User: The target is a signal transduction response regulator from a Candidatus Lokiarchaeota archaeon: MPSIFIVEDDRSIALLYQKFLKLHGFEVIDTATNGAEAVEKFAKFEKKPDLILMDHRMPIKNGMEASKEIIEMDESCHIIFASADKTIKHKALSLGITGFLEKPFSLEKLIEFLNKLFAKTHC

The starting binder is a nanobody: QVQLQESGGGLVQPGGSLRLSCAASGSNFRIYIMGWYRQVPGKERELVATITSSDYTFFADSARGRFTISRGNAKNTVYLQMNNLKPEDTAVYYCWSVYESDDVGETWGQGTQVTVSS

Predicted complex (target, then binder):
Amino acid sequence: MPSIFIVEDDRSIALLYQKFLKLHGFEVIDTATNGAEAVEKFAKFEKKPDLILMDHRMPIKNGMEASKEIIEMDESCHIIFASADKTIKHKALSLGITGFLEKPFSLEKLIEFLNKLFAKTHC
Amino acid sequence: QVQLQESGGGLVQPGGSLRLSCAASGSNFRIYIMGWYRQVPGKERELVATITSSDYTFFADSARGRFTISRGNAKNTVYLQMNNLKPEDTAVYYCWSVYESDDVGETWGQGTQVTVSS
């Protein structure tokens, strides 16, 4: 139901997120391995993702740089940072990102956060 | 074809410890993720812990602080050290892996029973 775009340069971590999110009722529409690829793909989406799961430390273009550009394209897209670097949290939130998950975090915490954000409705 | 061989399950008293092992075997493959799920009868499998080929670890909240996951020297073996076990940890524990051969694949072990009972 909610659509997610994963931006993560470590392929094994990206695969873990993709598998876990799909198991919990989220659609992963695409992935990117750096901020430049993320911005390029985001611009080309006909239907924008509901949320971006964004790593910060990536080659070519980092998560802060990519997020700034994406927000300028679409202010309504939710961006969640996942980073071990606490020092960027204040700056990231001031950009207008939706949330910040400090690594290490449990995958349950990620799902709990997403469920609260997208409030599931029973049929 | 990647195959997973689990060992180390059994019966233990509350507060006790167990160490589960899982070894991956096959030809011409690369492991991205190894880890453990568990399943109580009548419920869906739930994640317990994983470790990536880059040594990042992830844990369920129920496991955090009590369990540790590590890779063996051979890198195709993982261990789940379970400490301070509780009756609610009783389940079948399945080794799980995401790997690449021709394509990205996923495989499960046959499961090993862990029972925590007085």

Which site is in question?

Model: It spans a helical stretch from target Arg11 to Phe20, the adjoining Asp10, and a loop and helix start from Lys103 to Glu108. Numbering runs sequentially along each chain, not by an antibody scheme. All structures and changes in binding are computed, not measured. The starting binder has no reliable pose, so its contacts are unknown. Each design is compared with the baseline, the best design so far.

User: Does changing binder serine 54 to asparagine, in CDR2, make binding tighter or looser?

Model: Looser than the baseline, by prediction. Asparagine replaces a small hydroxyl with a larger amide, but no dependable pose shows why that matters.

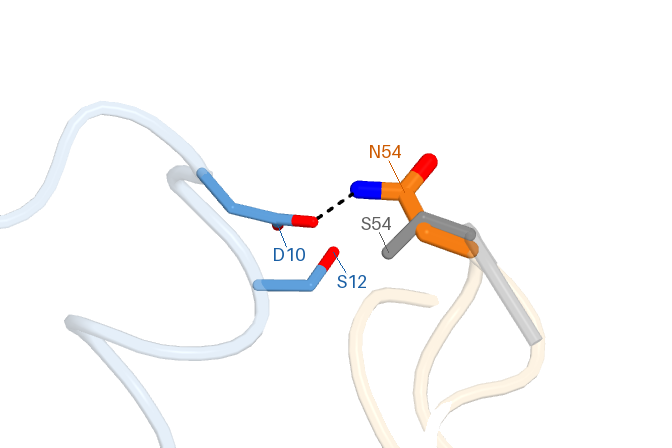
Serine 54 to asparagine, with the old side chain gray, the new one orange, and target Asp10 and Ser12 blue. Here and below, any dashes link polar atoms that lie close in one sampled model; the text goes by what most predictions agree on, which may be fewer bonds.

User: Will isoleucine 33 to aspartate in CDR1, with valine 98 to isoleucine in CDR3, let the binder engage more strongly?

Model: No, it is predicted to engage less strongly. One substitution trades a hydrophobic group for a charge and the other adds bulk, and either could be responsible.

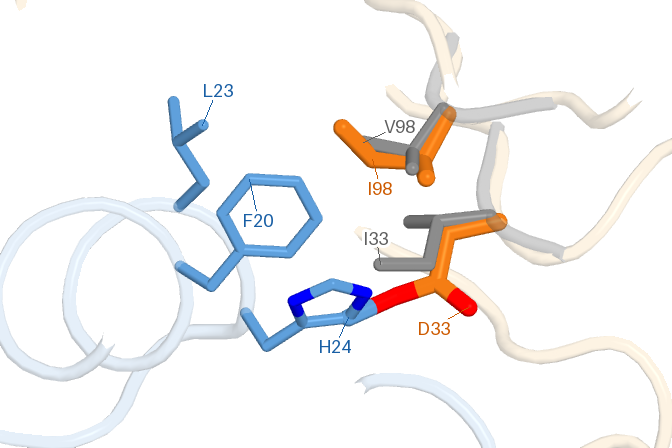
Isoleucine 33 to aspartate and valine 98 to isoleucine, the old binder overlaid on the new pose, with target Phe20, Leu23 and His24.

User: What happens to affinity with tyrosine 32 to leucine in CDR1?

Model: Predicted affinity holds steady, and the baseline stays. The pose is still uncertain, but the aromatic ring seems dispensable in this background.

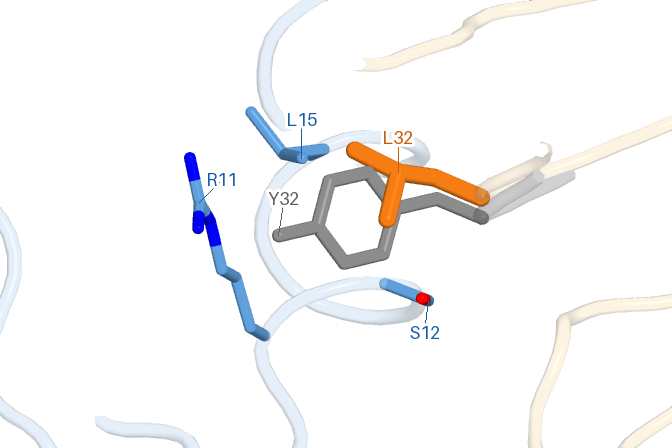
Tyrosine 32 to leucine, with target Arg11, Ser12 and Leu15.

User: Is binding tighter or looser with phenylalanine 58 to valine in CDR2 and valine 98 to histidine in CDR3?

Model: Looser, as modelled. Position 58 shrinks while 98 becomes larger and more polar, and no trustworthy contacts separate the effects.

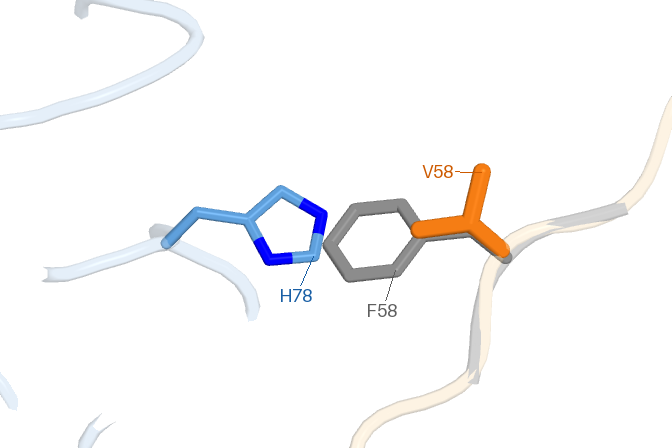
Phenylalanine 58 to valine, the old binder overlaid on the new pose, with target His78.

User: Will isoleucine 33 to methionine, with threonine 52 to asparagine in CDR2, strengthen engagement?

Model: No, weaker engagement is expected. Both remove beta-branched side chains, which might alter the loops' shape, though no settled pose supports that.

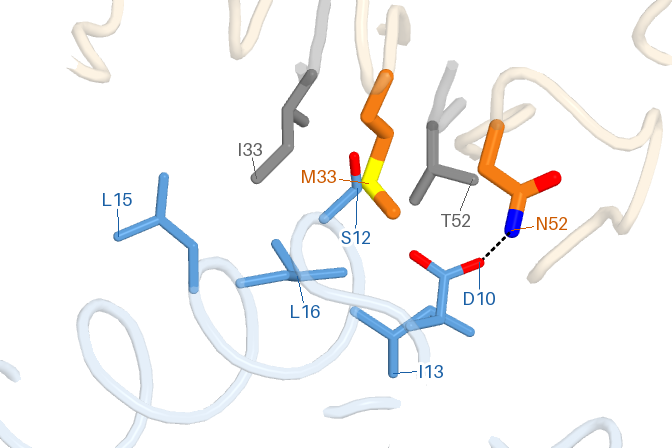
Isoleucine 33 to methionine and threonine 52 to asparagine, with target Asp10, Ser12, Ile13, Leu15 and Leu16.

User: How does affinity respond to serine 53 to arginine and phenylalanine 59 to lysine, both in CDR2?

Model: Computed affinity falls. The loop gains positive charge and loses an aromatic ring, and it is unclear which matters.

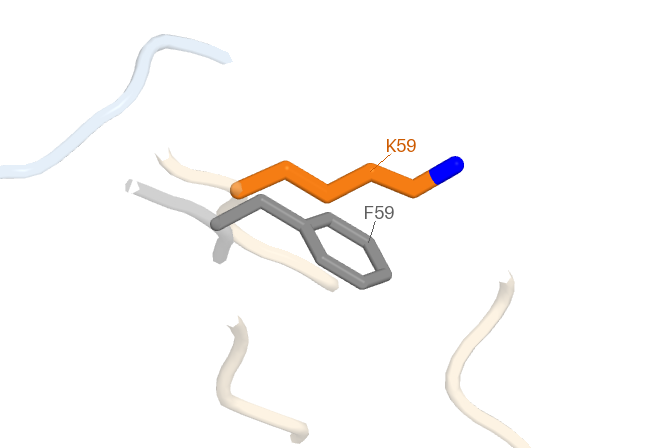
Phenylalanine 59 to lysine, with no target residue near enough to draw.

User: Does pairing tyrosine 32 to leucine with serine 54 to glutamate tighten or loosen the binder's hold?

Model: It loosens the predicted hold. Leu32 alone is about neutral, so the longer, charged Glu54 is the likelier cause, although its surroundings are unresolved.

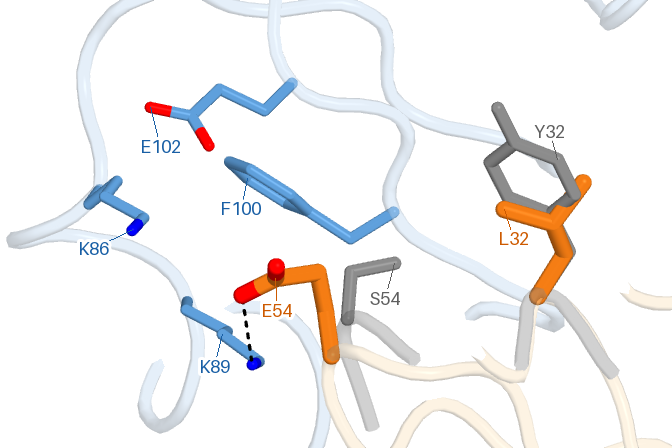
Tyrosine 32 to leucine and serine 54 to glutamate, the old binder overlaid on the new pose, with target Lys86, Lys89, Phe100 and Glu102.

User: Will threonine 50 to methionine, in CDR2, make the binder engage more strongly?

Model: No, less strongly in the prediction. Methionine is longer and lacks the hydroxyl, but without a firm placement a poor fit is only a guess.

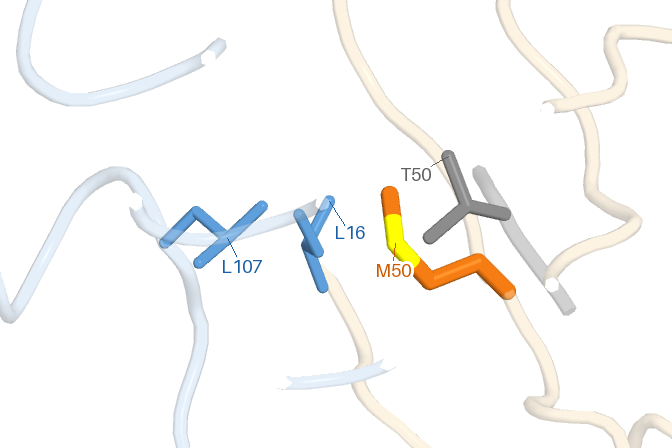
Threonine 50 to methionine, with target Leu16 and Leu107.

User: What happens to affinity with phenylalanine 58 to tyrosine, plus tryptophan 96 to aspartate in CDR3?

Model: Modelled affinity stays about level, so neither is kept. The substitutions could be harmless individually or could offset each other, and the pose remains undefined.

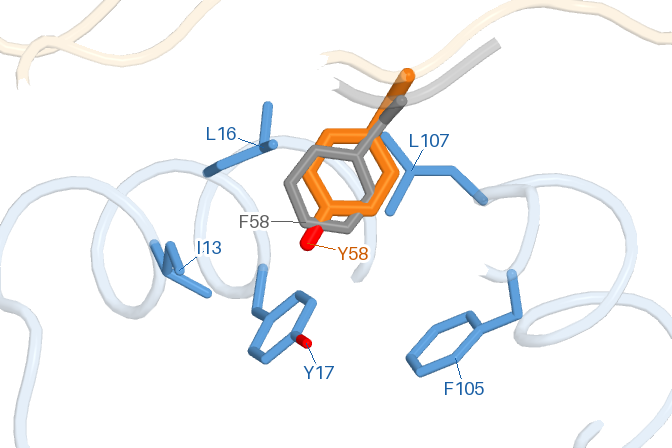
Phenylalanine 58 to tyrosine, with target Ile13, Leu16, Tyr17, Phe105 and Leu107.

User: Does the binder hold more tightly or loosely with tyrosine 32 to asparagine and serine 54 to aspartate?

Model: More loosely, by prediction. Replacing Ser54 again accompanies a loss, though this pair alone cannot clear Asn32.

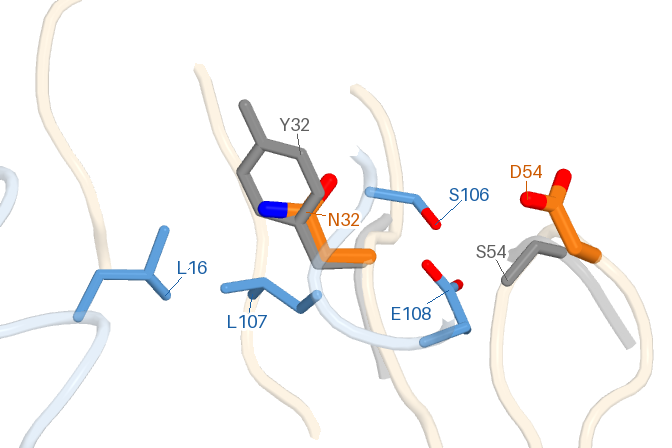
Tyrosine 32 to asparagine and serine 54 to aspartate, the old binder overlaid on the new pose, with target Leu16, Ser106, Leu107 and Glu108.

User: Will glutamate 106 to asparagine, in CDR3, strengthen engagement?

Model: No, computed engagement weakens. Glutamate's charge or reach may be useful, but this design reveals no definite partner for the position.

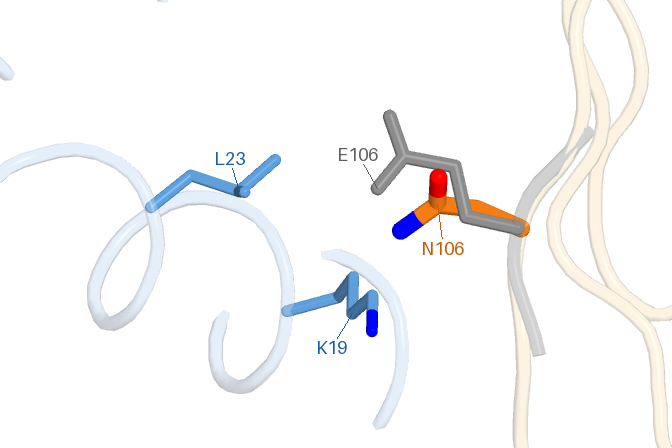
Glutamate 106 to asparagine, the old binder overlaid on the new pose, with target Lys19 and Leu23.

User: What do serine 53 to alanine and tyrosine 56 to aspartate, both in CDR2, do to affinity?

Model: Predicted affinity drops. Exchanging a ring for a short acid is the more drastic change, but its effect is not isolated.

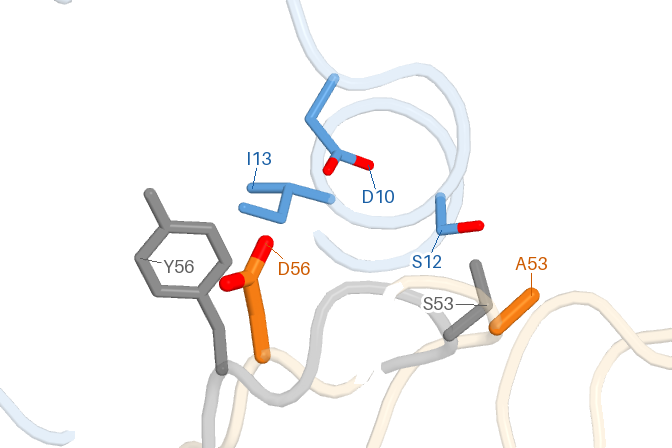
Serine 53 to alanine and tyrosine 56 to aspartate, with target Asp10, Ser12 and Ile13.

User: Is binding tighter or looser after changing binder threonine 50 to aspartate and glutamate 106 to arginine?

Model: Looser binding is expected. One substitution adds a charge and the other reverses one, at positions that each already appear sensitive. No reliable contacts explain the loss.

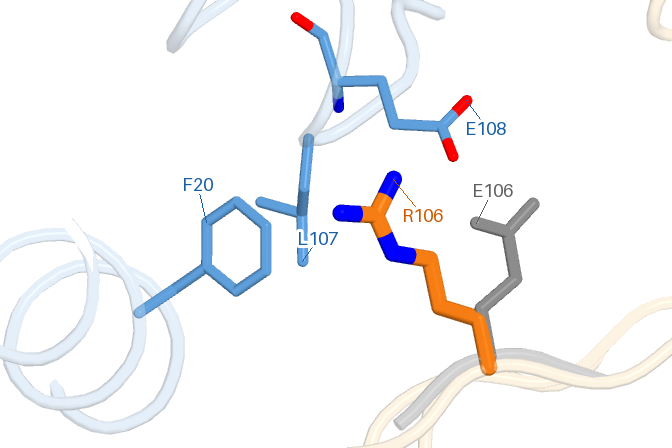
Glutamate 106 to arginine, the old binder overlaid on the new pose, with target Phe20, Leu107 and Glu108.

User: Will tyrosine 32 to asparagine alone let the binder engage more strongly?

Model: No, about as strongly, as modelled, and still without a clear pose. That points to Asp54 as the liability in the earlier pair. The starting sequence remains the baseline.

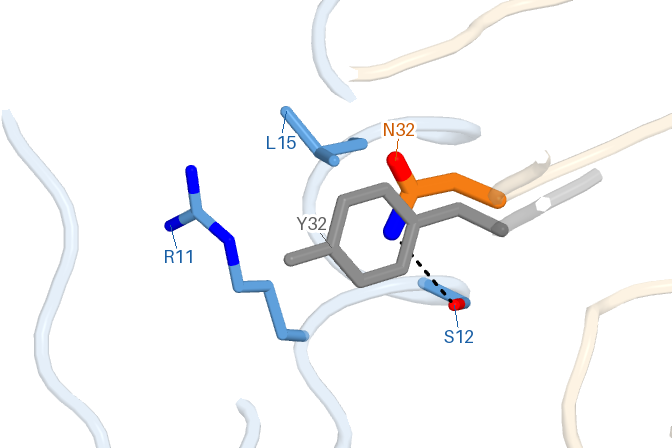
Tyrosine 32 to asparagine, with target Arg11, Ser12 and Leu15.

User: What happens to affinity with tyrosine 56 to phenylalanine and phenylalanine 58 to leucine, in CDR2?

Model: Neither original residue has assignable contacts. Predicted affinity rises sharply, and this design becomes the baseline.

The binder now adopts a well-defined pose. Its Phe56 rests against target Ile13, Leu16, Tyr17, Lys103 and Phe105, while its Leu58 nestles among target Leu16, Phe20, Phe105 and Leu107. This surface is largely hydrophobic. Losing the hydroxyl at 56 may spare the cost of burying a polar group, and leucine may fit at 58 better than a rigid ring. Since the substitutions arrive together, neither can take the credit alone.

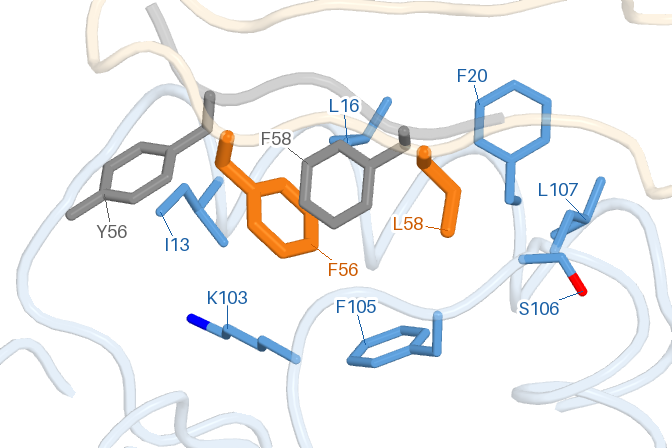
Tyrosine 56 to phenylalanine and phenylalanine 58 to leucine, with target Ile13, Leu16, Phe20, Lys103, Phe105 and Leu107.

User: Does leucine 58 to valine make the binder hold more tightly or more loosely?

Model: Leu58 bridges target Leu16, Phe20, Phe105 and Leu107. With valine, predicted binding is far looser, so leucine stays.

Of those partners, Val58 keeps only Leu107. Binder Tyr37 also loses its packing against target Phe20, as does binder Phe59 against target Phe105 and Ser106. Valine is hydrophobic but shorter, and branches nearer the backbone. It probably cannot reach across the patch, and the neighbouring contacts seem to depend on that reach.

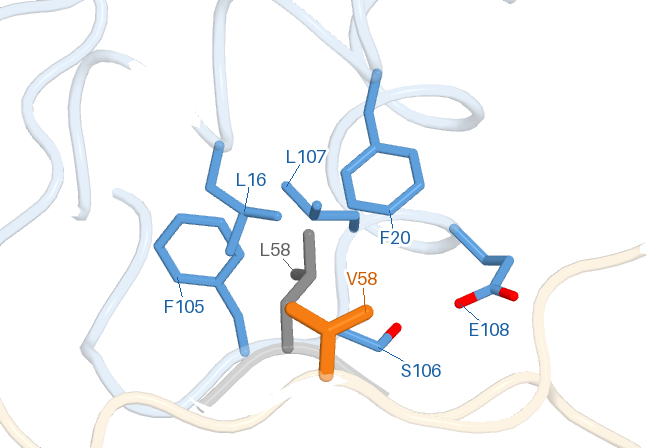
Leucine 58 to valine, with target Leu16, Phe20, Phe105, Ser106, Leu107 and Glu108.

User: Will threonine 57 to isoleucine, in CDR2, let the binder engage more strongly?

Model: Thr57 only grazes target Phe105. Yes, stronger engagement is predicted, and Ile57 joins Phe56 and Leu58 in the baseline.

Isoleucine also just brushes target Phe105, so direct contact does not explain the gain. Nearby, binder Ser54 gains a hydrogen bond to target Ser12. Isoleucine keeps threonine's beta branch while dropping its hydroxyl, and may settle the loop in a shape that presents its neighbours better.

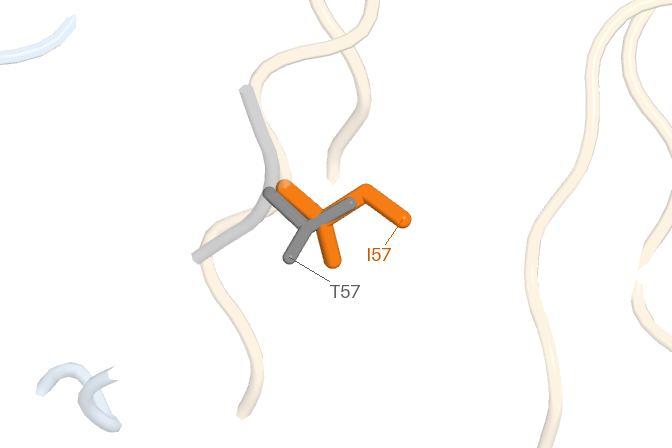
Threonine 57 to isoleucine, with no target residue near enough to draw.

User: What happens to affinity when leucine 58 to aspartate and phenylalanine 59 to asparagine enter the binder?

Model: Leu58 sits against target Leu16, Phe20, Phe105 and Leu107. Binder Phe59 lies along target Phe105 and Ser106, and shares a main-chain hydrogen bond with Leu107. Computed affinity falls steeply, and the baseline is unchanged.

Asp58 touches target Leu107 and hydrogen-bonds to its backbone, but leaves the rest of the patch, while Asn59 makes no lasting contact. Binder Tyr37, Leu47 and Thr52 lose their packing with target Phe20, Leu107 and Ile13, respectively. New contacts from binder Trp96 to target Leu16 and binder Val98 to target Lys19 do not compensate. Small polar residues probably cover this hydrophobic surface poorly, though each substitution's share is unknown.

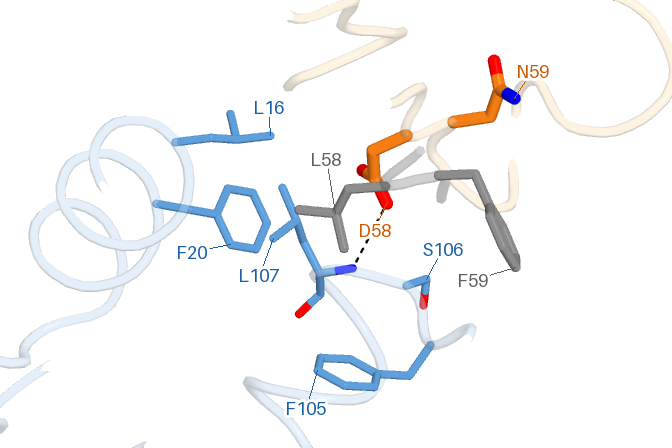
Leucine 58 to aspartate and phenylalanine 59 to asparagine, with target Leu16, Phe20, Phe105, Ser106 and Leu107.

User: Which design is best overall?

Model: The one combining tyrosine 56 to phenylalanine, threonine 57 to isoleucine and phenylalanine 58 to leucine. It has a confidently modelled interface and is predicted to bind far better than the start: QVQLQESGGGLVQPGGSLRLSCAASGSNFRIYIMGWYRQVPGKERELVATITSSDFILFADSARGRFTISRGNAKNTVYLQMNNLKPEDTAVYYCWSVYESDDVGETWGQGTQVTVSS

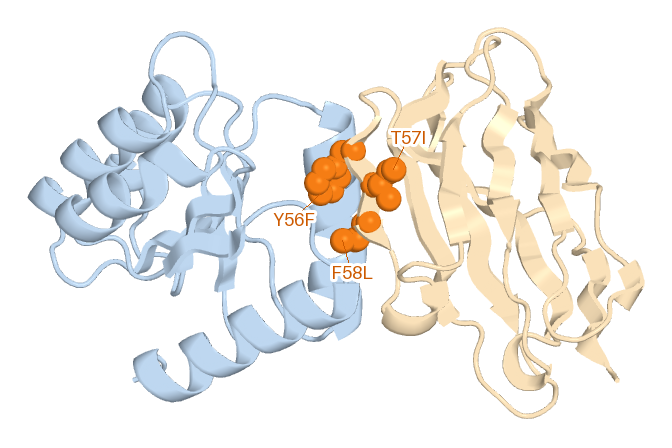
The whole final complex, with the target pale blue, the binder pale orange, and side chains that differ from the start as orange spheres.

User: What does this target want from a binder?

Model: The predictions favor a hydrophobic CDR2 stretch covering the surface around target Leu16, Phe20, Phe105 and Leu107. That means phenylalanine at binder position 56, leucine at 58, and Phe59 with its main-chain hydrogen bond, with isoleucine at 57 apparently helping indirectly. Binder Ile33, Tyr37, Leu47, Thr50, Thr52 and Trp96 extend the packing along the target helix.

At the rim, they favor matched polar groups. Binder Ser54 hydrogen-bonds to target Asp10 and Ser12, and binder Asp61 to target Ser106, although it lies near the like charge of target Glu108. Binder Glu100 and Glu106 form salt bridges with target Arg11 and Lys19, respectively. Binder Tyr32 also contacts Arg11, but tolerates leucine or asparagine in the starting sequence.

The predictions most strongly disfavor shortening binder Leu58 to valine or making 58 and 59 small and polar together. They also argue against larger polar or acidic residues at 54, methionine at 50 and losing the acid at 106, though those lessons come from designs with uncertain poses.